The surface covered by the antibody Fv in these trials was a highly charged stretch of helix, with neighbouring loops and the edge of a strand. It belongs to an N-deoxyribosyltransferase from an unclassified Caudoviricetes phage, and the sequence may represent one domain of the protein.

Target sequence: MKKIYISQAMRGRKDSVIREERLEVIDLLKQKYDDVEILDSLIDDYPPSYIKKESLWYLAKSLEILAEADATYFIDGWSGCRGCEIEHLACEEYGIEIIHD

Starting Fv: VH: QVQLVQSGAEVRKPGASVTVSCKTSGYNFTEFYIVWVRQAPGQGLEWMGVINANNGETYFAQKFKGRVTLTRDTSTSTVFMELSSLRSDDTAIYYCARGVFPDDPNPYGGPLRFWGQGTLVTVSS VL: DIVMTQSPLSLPVTPGEAASISCRSSQSLLDSDGFNYLDWYLQKPGQSPQLLIYLASSRRTGVPHRFSGSGSGTEFTLKISRVEAEDVGVYYCMQSLSPPTFGQGTKVEIK

The target's helix supplied Ser16, Val17, Arg19, Glu20, Glu21, Leu23, Glu24, Val25, Asp27 and Leu28. Lys14, Asp76 and Asp101 lay in loops, and Tyr73 in a strand. Numbering is sequential along each chain and follows no antibody scheme. All structures and changes in binding were computed, not measured.

## Trial 1: heavy-chain V100S

V100S altered CDR-H3 of the starting design, which had no reliable binding pose from which to read contacts. Its predicted effect on binding was favorable, and the variant became the current lead. Ser100 only grazed target Glu20, so a small polar residue may simply have been easier to accommodate beside that carboxylate.

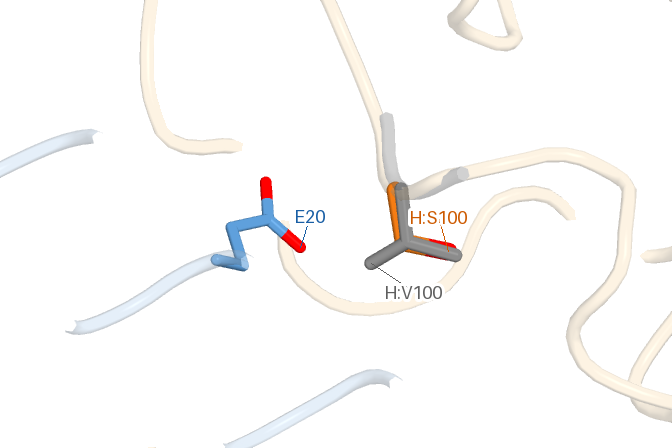
Heavy-chain V100S near target Glu20, with the old side chain gray, the new one orange and target residues blue. Only one of the repeated predictions is pictured each time, with dashes for its possible hydrogen bonds; the discussion ignores those that don't recur across predictions.

## Trial 2: heavy-chain F101L

F101L replaced a CDR-H3 ring that rested against target Arg19, Glu20 and Leu23. The variant was expected to bind about as tightly as the current lead and was not kept. Leucine held only Arg19, and heavy-chain Asp104 lost its salt bridge to target Lys14. A smaller hydrophobic residue apparently sufficed.

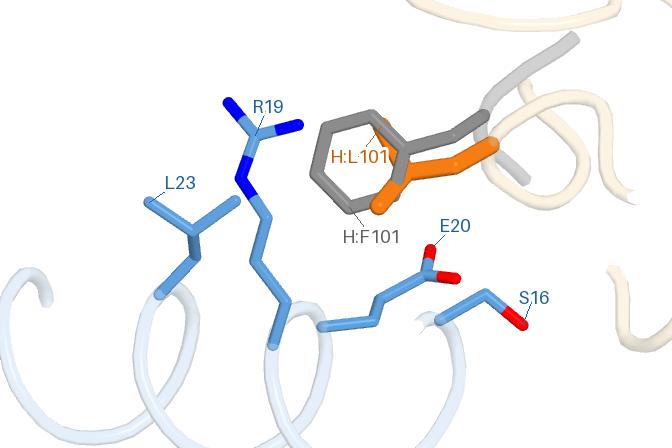
Heavy-chain F101L with target Ser16, Arg19, Glu20 and Leu23.

## Trial 3: heavy-chain F101Q+R113I

This pair replaced the same ring along with CDR-H3 Arg113, which formed salt bridges to target Glu20 and Glu24. It appeared to impair predicted binding severely and was discarded. No reliable pose remained. Losing hydrophobic packing, charge pairing or both could explain this.

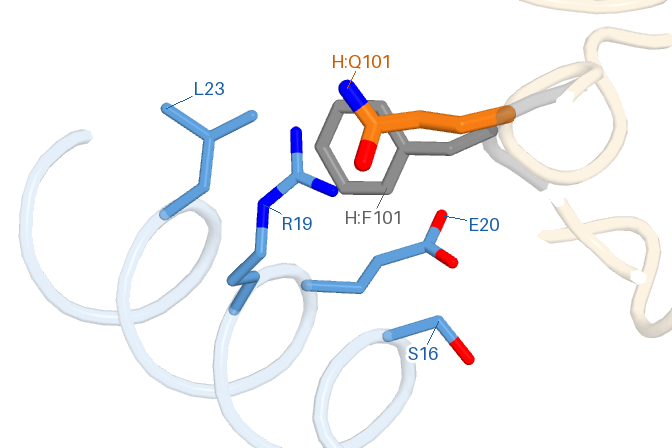
Heavy-chain F101Q overlaid on the earlier design's pose, with target Ser16, Arg19, Glu20 and Leu23.

## Trial 4: light-chain Y54I

Framework Tyr54 lay against target Glu21 and hydrogen-bonded to it. Y54I was predicted to be neutral and was set aside. Isoleucine only brushed target Val17, and heavy-chain Asp103 lost its salt bridge to target Arg19. New contacts elsewhere, including light-chain Leu55 against target Lys14, may have compensated.

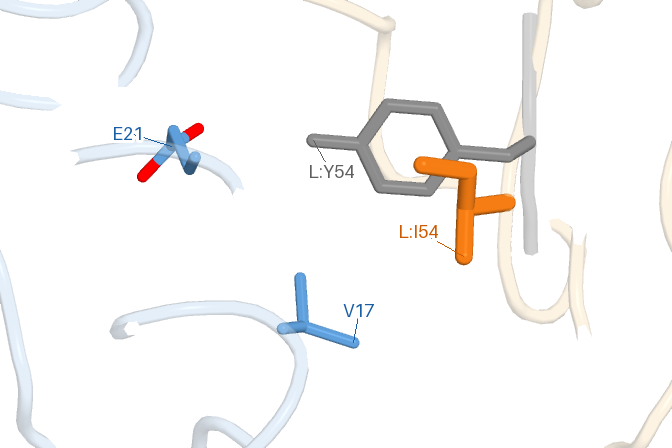
Light-chain Y54I with target Val17 and Glu21.

## Trial 5: heavy-chain S100N+D103Q

In CDR-H3, Ser100 grazed target Glu20, while Asp103 paired with target Arg19. S100N+D103Q was expected to bind more loosely than the current lead and was dropped. The variant could not be placed reliably. Added bulk at 100 or lost charge at 103 may have contributed, but neither was tested alone.

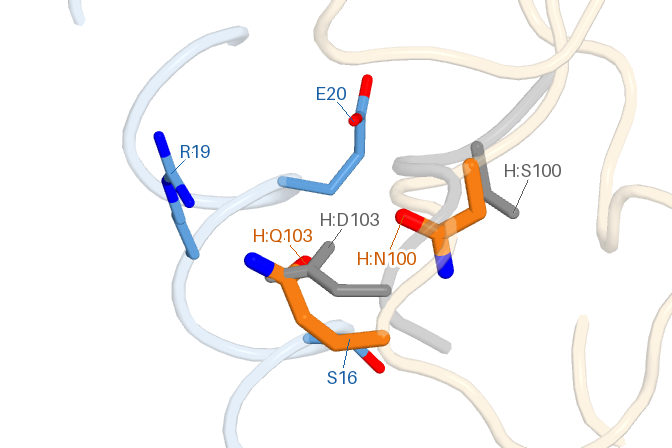
Heavy-chain S100N+D103Q with target Ser16, Arg19 and Glu20.

## Trial 6: light-chain D33M

D33M removed a CDR-L1 carboxylate that paired with target Lys14. It appeared to leave predicted binding unchanged, so Asp33 stayed. Methionine made no lasting contact. The salt bridge was probably dispensable because heavy-chain Asp104 also engaged that lysine.

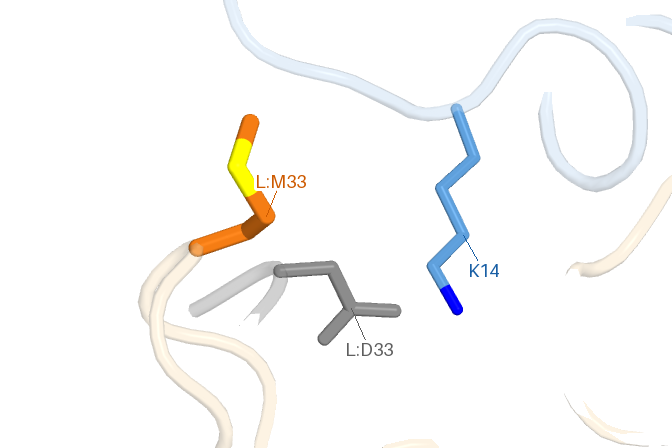
Light-chain D33M near target Lys14.

## Trial 7: light-chain F35D

CDR-L1 Phe35 leaned on target Lys14. The prediction for F35D was favorable, and this variant became the current lead. Asp35 formed a salt bridge with Lys14, while heavy-chain Asp104 lost its own. A polar partner seemed to suit this lysine better than a plain hydrocarbon ring.

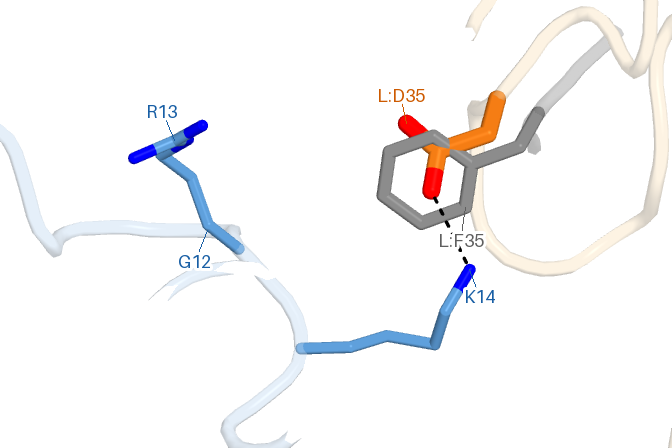
Light-chain F35D with target Gly12, Arg13 and Lys14.

## Trial 8: light-chain L55D

CDR-L2 Leu55 covered target Val17. L55D was modelled as a looser binder than the current lead and was rejected. Aspartate scarcely reached the valine, and light-chain Asp33 lost its pairing with target Lys14, although light-chain Thr61 gained contact with target Leu28. A short, charged side chain was probably a poor partner for the hydrophobic valine.

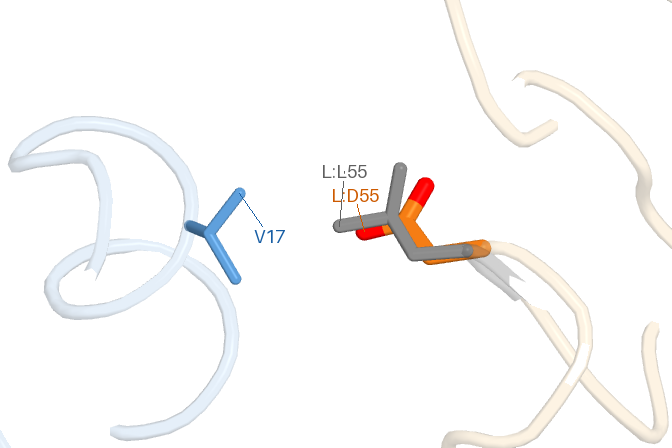
Light-chain L55D beside target Val17.

## Trial 9: light-chain R59Y

CDR-L2 Arg59 lay against target Asp76 and formed a salt bridge with it. R59Y appeared to weaken predicted binding greatly and was not retained. No dependable pose was found. Tyrosine lacks a positive charge, so the result suggested that this pairing anchored the light chain.

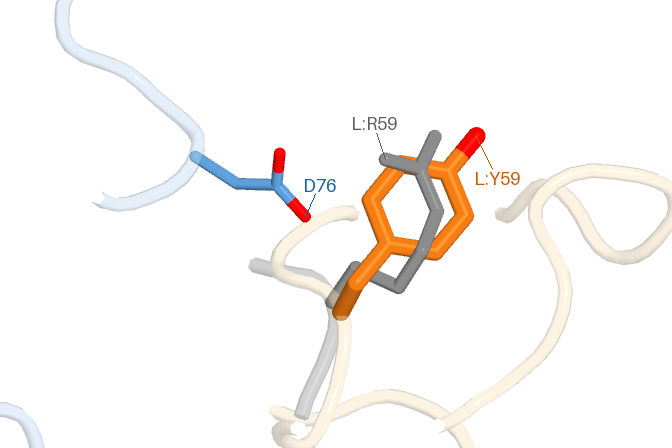
Light-chain R59Y near target Asp76.

## Trial 10: light-chain Y54M

Y54M again removed the framework tyrosine that hydrogen-bonded to target Glu21. Its computed effect was strongly unfavorable, and Tyr54 stayed. The variant had no well-defined pose. Isoleucine also lacked the hydroxyl yet had been tolerated in an earlier lead, so the lost hydrogen bond alone did not explain the result.

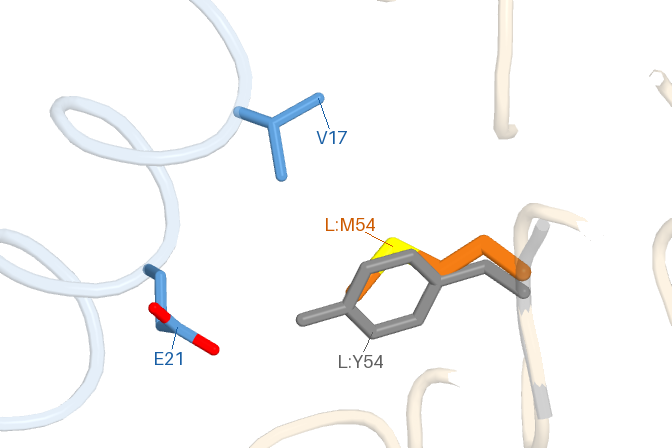
Light-chain Y54M with target Val17 and Glu21.

## Trial 11: heavy-chain F101L+P102A

Phe101 rested on target Arg19, Glu20 and Leu23, whereas its CDR-H3 neighbour Pro102 had no persistent contact. F101L+P102A was expected to bind more tightly than the current lead, which it replaced. Leu101 kept those contacts and added a backbone hydrogen bond to Glu20, while heavy-chain Asp104 gained packing and a hydrogen bond with target Ser16. Ala102 stayed clear of the target. Removing proline may have let the loop settle, since F101L alone had been neutral in an earlier lead, but P102A was never isolated.

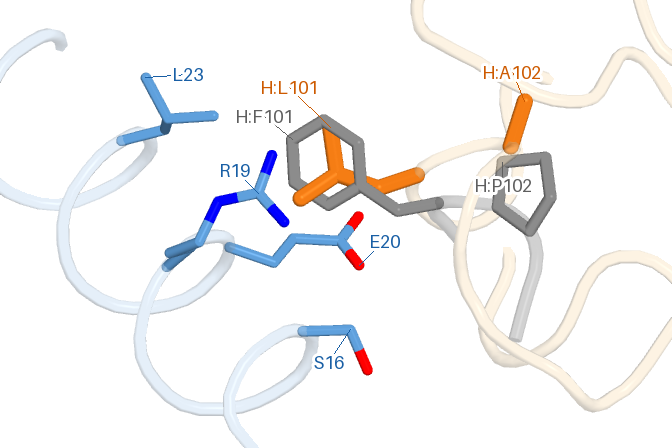
Heavy-chain F101L+P102A with target Ser16, Arg19, Glu20 and Leu23.

## Trial 12: heavy-chain I34M

CDR-H1 Ile34 made no lasting contact with the target. I34M appeared to have no effect on predicted binding and was not carried forward. Methionine made none either, consistent with a conservative exchange outside the interface.

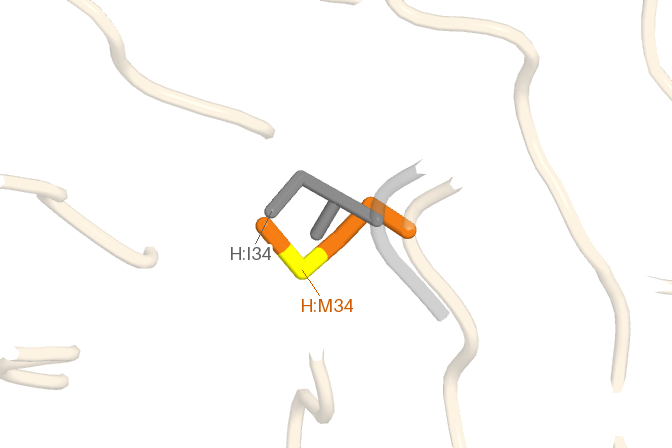
Heavy-chain I34M, with no target residue close enough to draw.

## Trial 13: heavy-chain R98G+S100I

Arg98 and Ser100 in CDR-H3 each lightly touched target Glu20. R98G+S100I was predicted to be strongly unfavorable and was discarded. Gly98 lost contact, while Ile100 pressed against Glu20 and made a backbone hydrogen bond to it. Other contacts formed too, but heavy-chain Leu101 lost its packing on target Arg19 and Glu20, and heavy-chain Asp104 its hydrogen bond to target Ser16. Either substitution could have reshaped the loop.

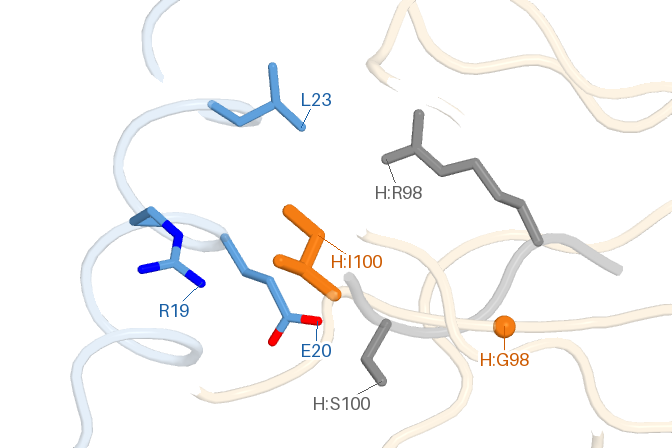
Heavy-chain R98G+S100I with target Arg19, Glu20 and Leu23.

## Trial 14: light-chain R60P

CDR-L2 Arg60 lay along target Glu24 and formed a salt bridge with it. R60P was expected to bind far more loosely than the current lead and was rejected. Proline only skimmed target Glu24 and Asp101. The lost charge was a likely cause, although proline may also have strained the backbone.

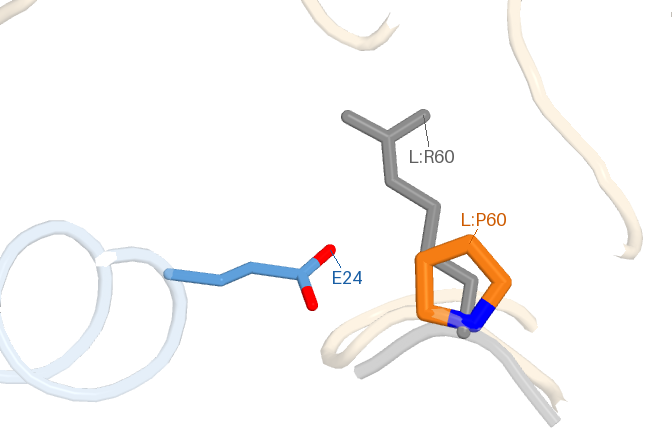
Light-chain R60P beside target Glu24.

## Trial 15: light-chain D35Y

D35Y replaced the CDR-L1 aspartate paired with target Lys14. It appeared to make no difference to predicted binding, so Asp35 remained. Tyrosine hydrogen-bonded to the Lys14 backbone and nestled against that residue and target Val17, while heavy-chain Asp104 regained its salt bridge to Lys14. These contacts probably offset the lost charge.

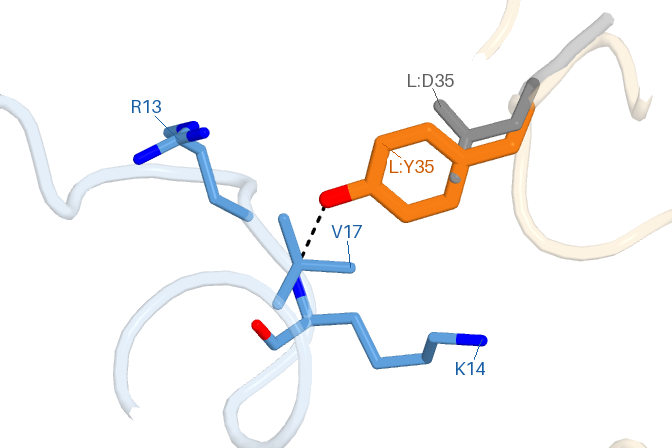
Light-chain D35Y with target Arg13, Lys14 and Val17.

## Trial 16: heavy-chain P111A

CDR-H3 Pro111 had no persistent contact with the target. P111A was predicted to be favorable, and the variant became the current lead. Alanine made no contact either, leaving the gain unexplained, though a less constrained loop may have helped.

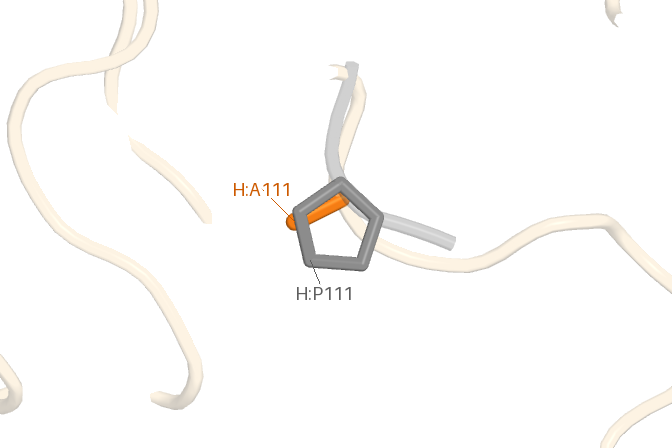
Heavy-chain P111A, with no target residue close enough to draw.

## Trial 17: light-chain Y37H

CDR-L1 Tyr37 hydrogen-bonded to target Lys14. Y37H was modelled as on par with the current lead and was not adopted. The shorter histidine just reached Lys14, whose other partners probably made the bond expendable.

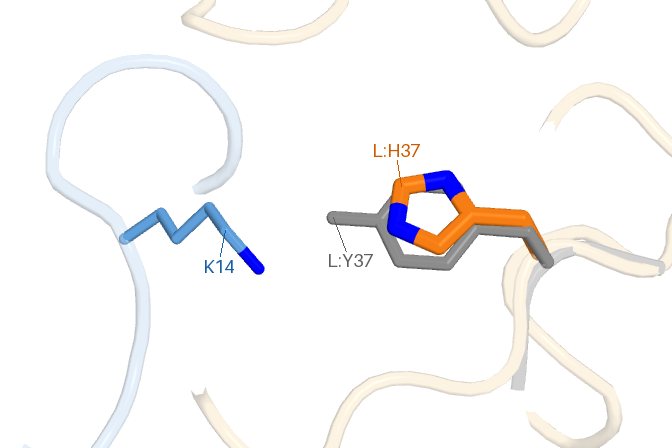
Light-chain Y37H near target Lys14.

## The final design

The best design came from trial 16 and carried heavy-chain V100S+F101L+P102A+P111A and light-chain F35D. It had a well-defined modelled interface and was predicted to bind far better than the starting Fv.

Final Fv: VH: QVQLVQSGAEVRKPGASVTVSCKTSGYNFTEFYIVWVRQAPGQGLEWMGVINANNGETYFAQKFKGRVTLTRDTSTSTVFMELSSLRSDDTAIYYCARGSLADDPNPYGGALRFWGQGTLVTVSS VL: DIVMTQSPLSLPVTPGEAASISCRSSQSLLDSDGDNYLDWYLQKPGQSPQLLIYLASSRRTGVPHRFSGSGSGTEFTLKISRVEAEDVGVYYCMQSLSPPTFGQGTKVEIK

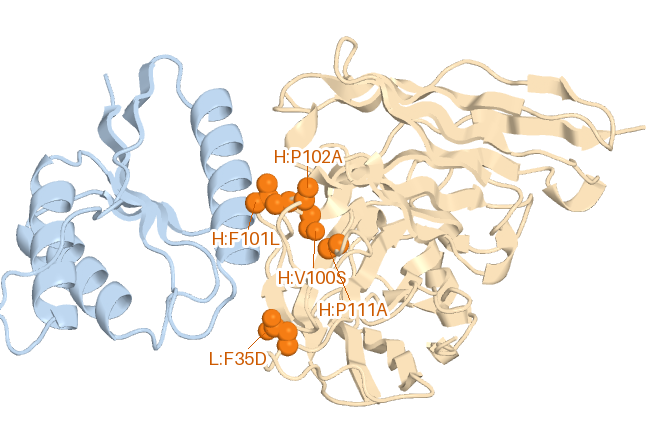
The final complex, with the target pale blue, the binder pale orange and side chains that differ from the start as orange spheres.

Against this target, the predictions favored positive charge facing the acidic residues. Light-chain Arg59 paired with target Asp76, light-chain Arg60 with target Glu24, and heavy-chain Arg113 with target Glu20 and Glu24, although Arg113 was never changed alone. They also favored hydrophobic side chains at light-chain 55, over target Val17, and heavy-chain 101, against the helix at Arg19 and Glu20. Tyrosine was the safest choice at light-chain 54, facing target Glu21.

The target's basic residues took acidic or polar partners. Heavy-chain Asp103 paired with Arg19, while heavy-chain Asp104 and light-chain Tyr37 held Lys14. Aspartate or tyrosine suited light-chain 35, though the Asp35 salt bridge was not among the final contacts, and individual partners of Lys14 seemed replaceable.

Within CDR-H3, the predictions favored a small serine at 100 and alanine over proline at 111, and possibly at 102. They argued against removing the CDR-L2 arginines, placing an acidic residue over target Val17 or putting methionine at light-chain 54.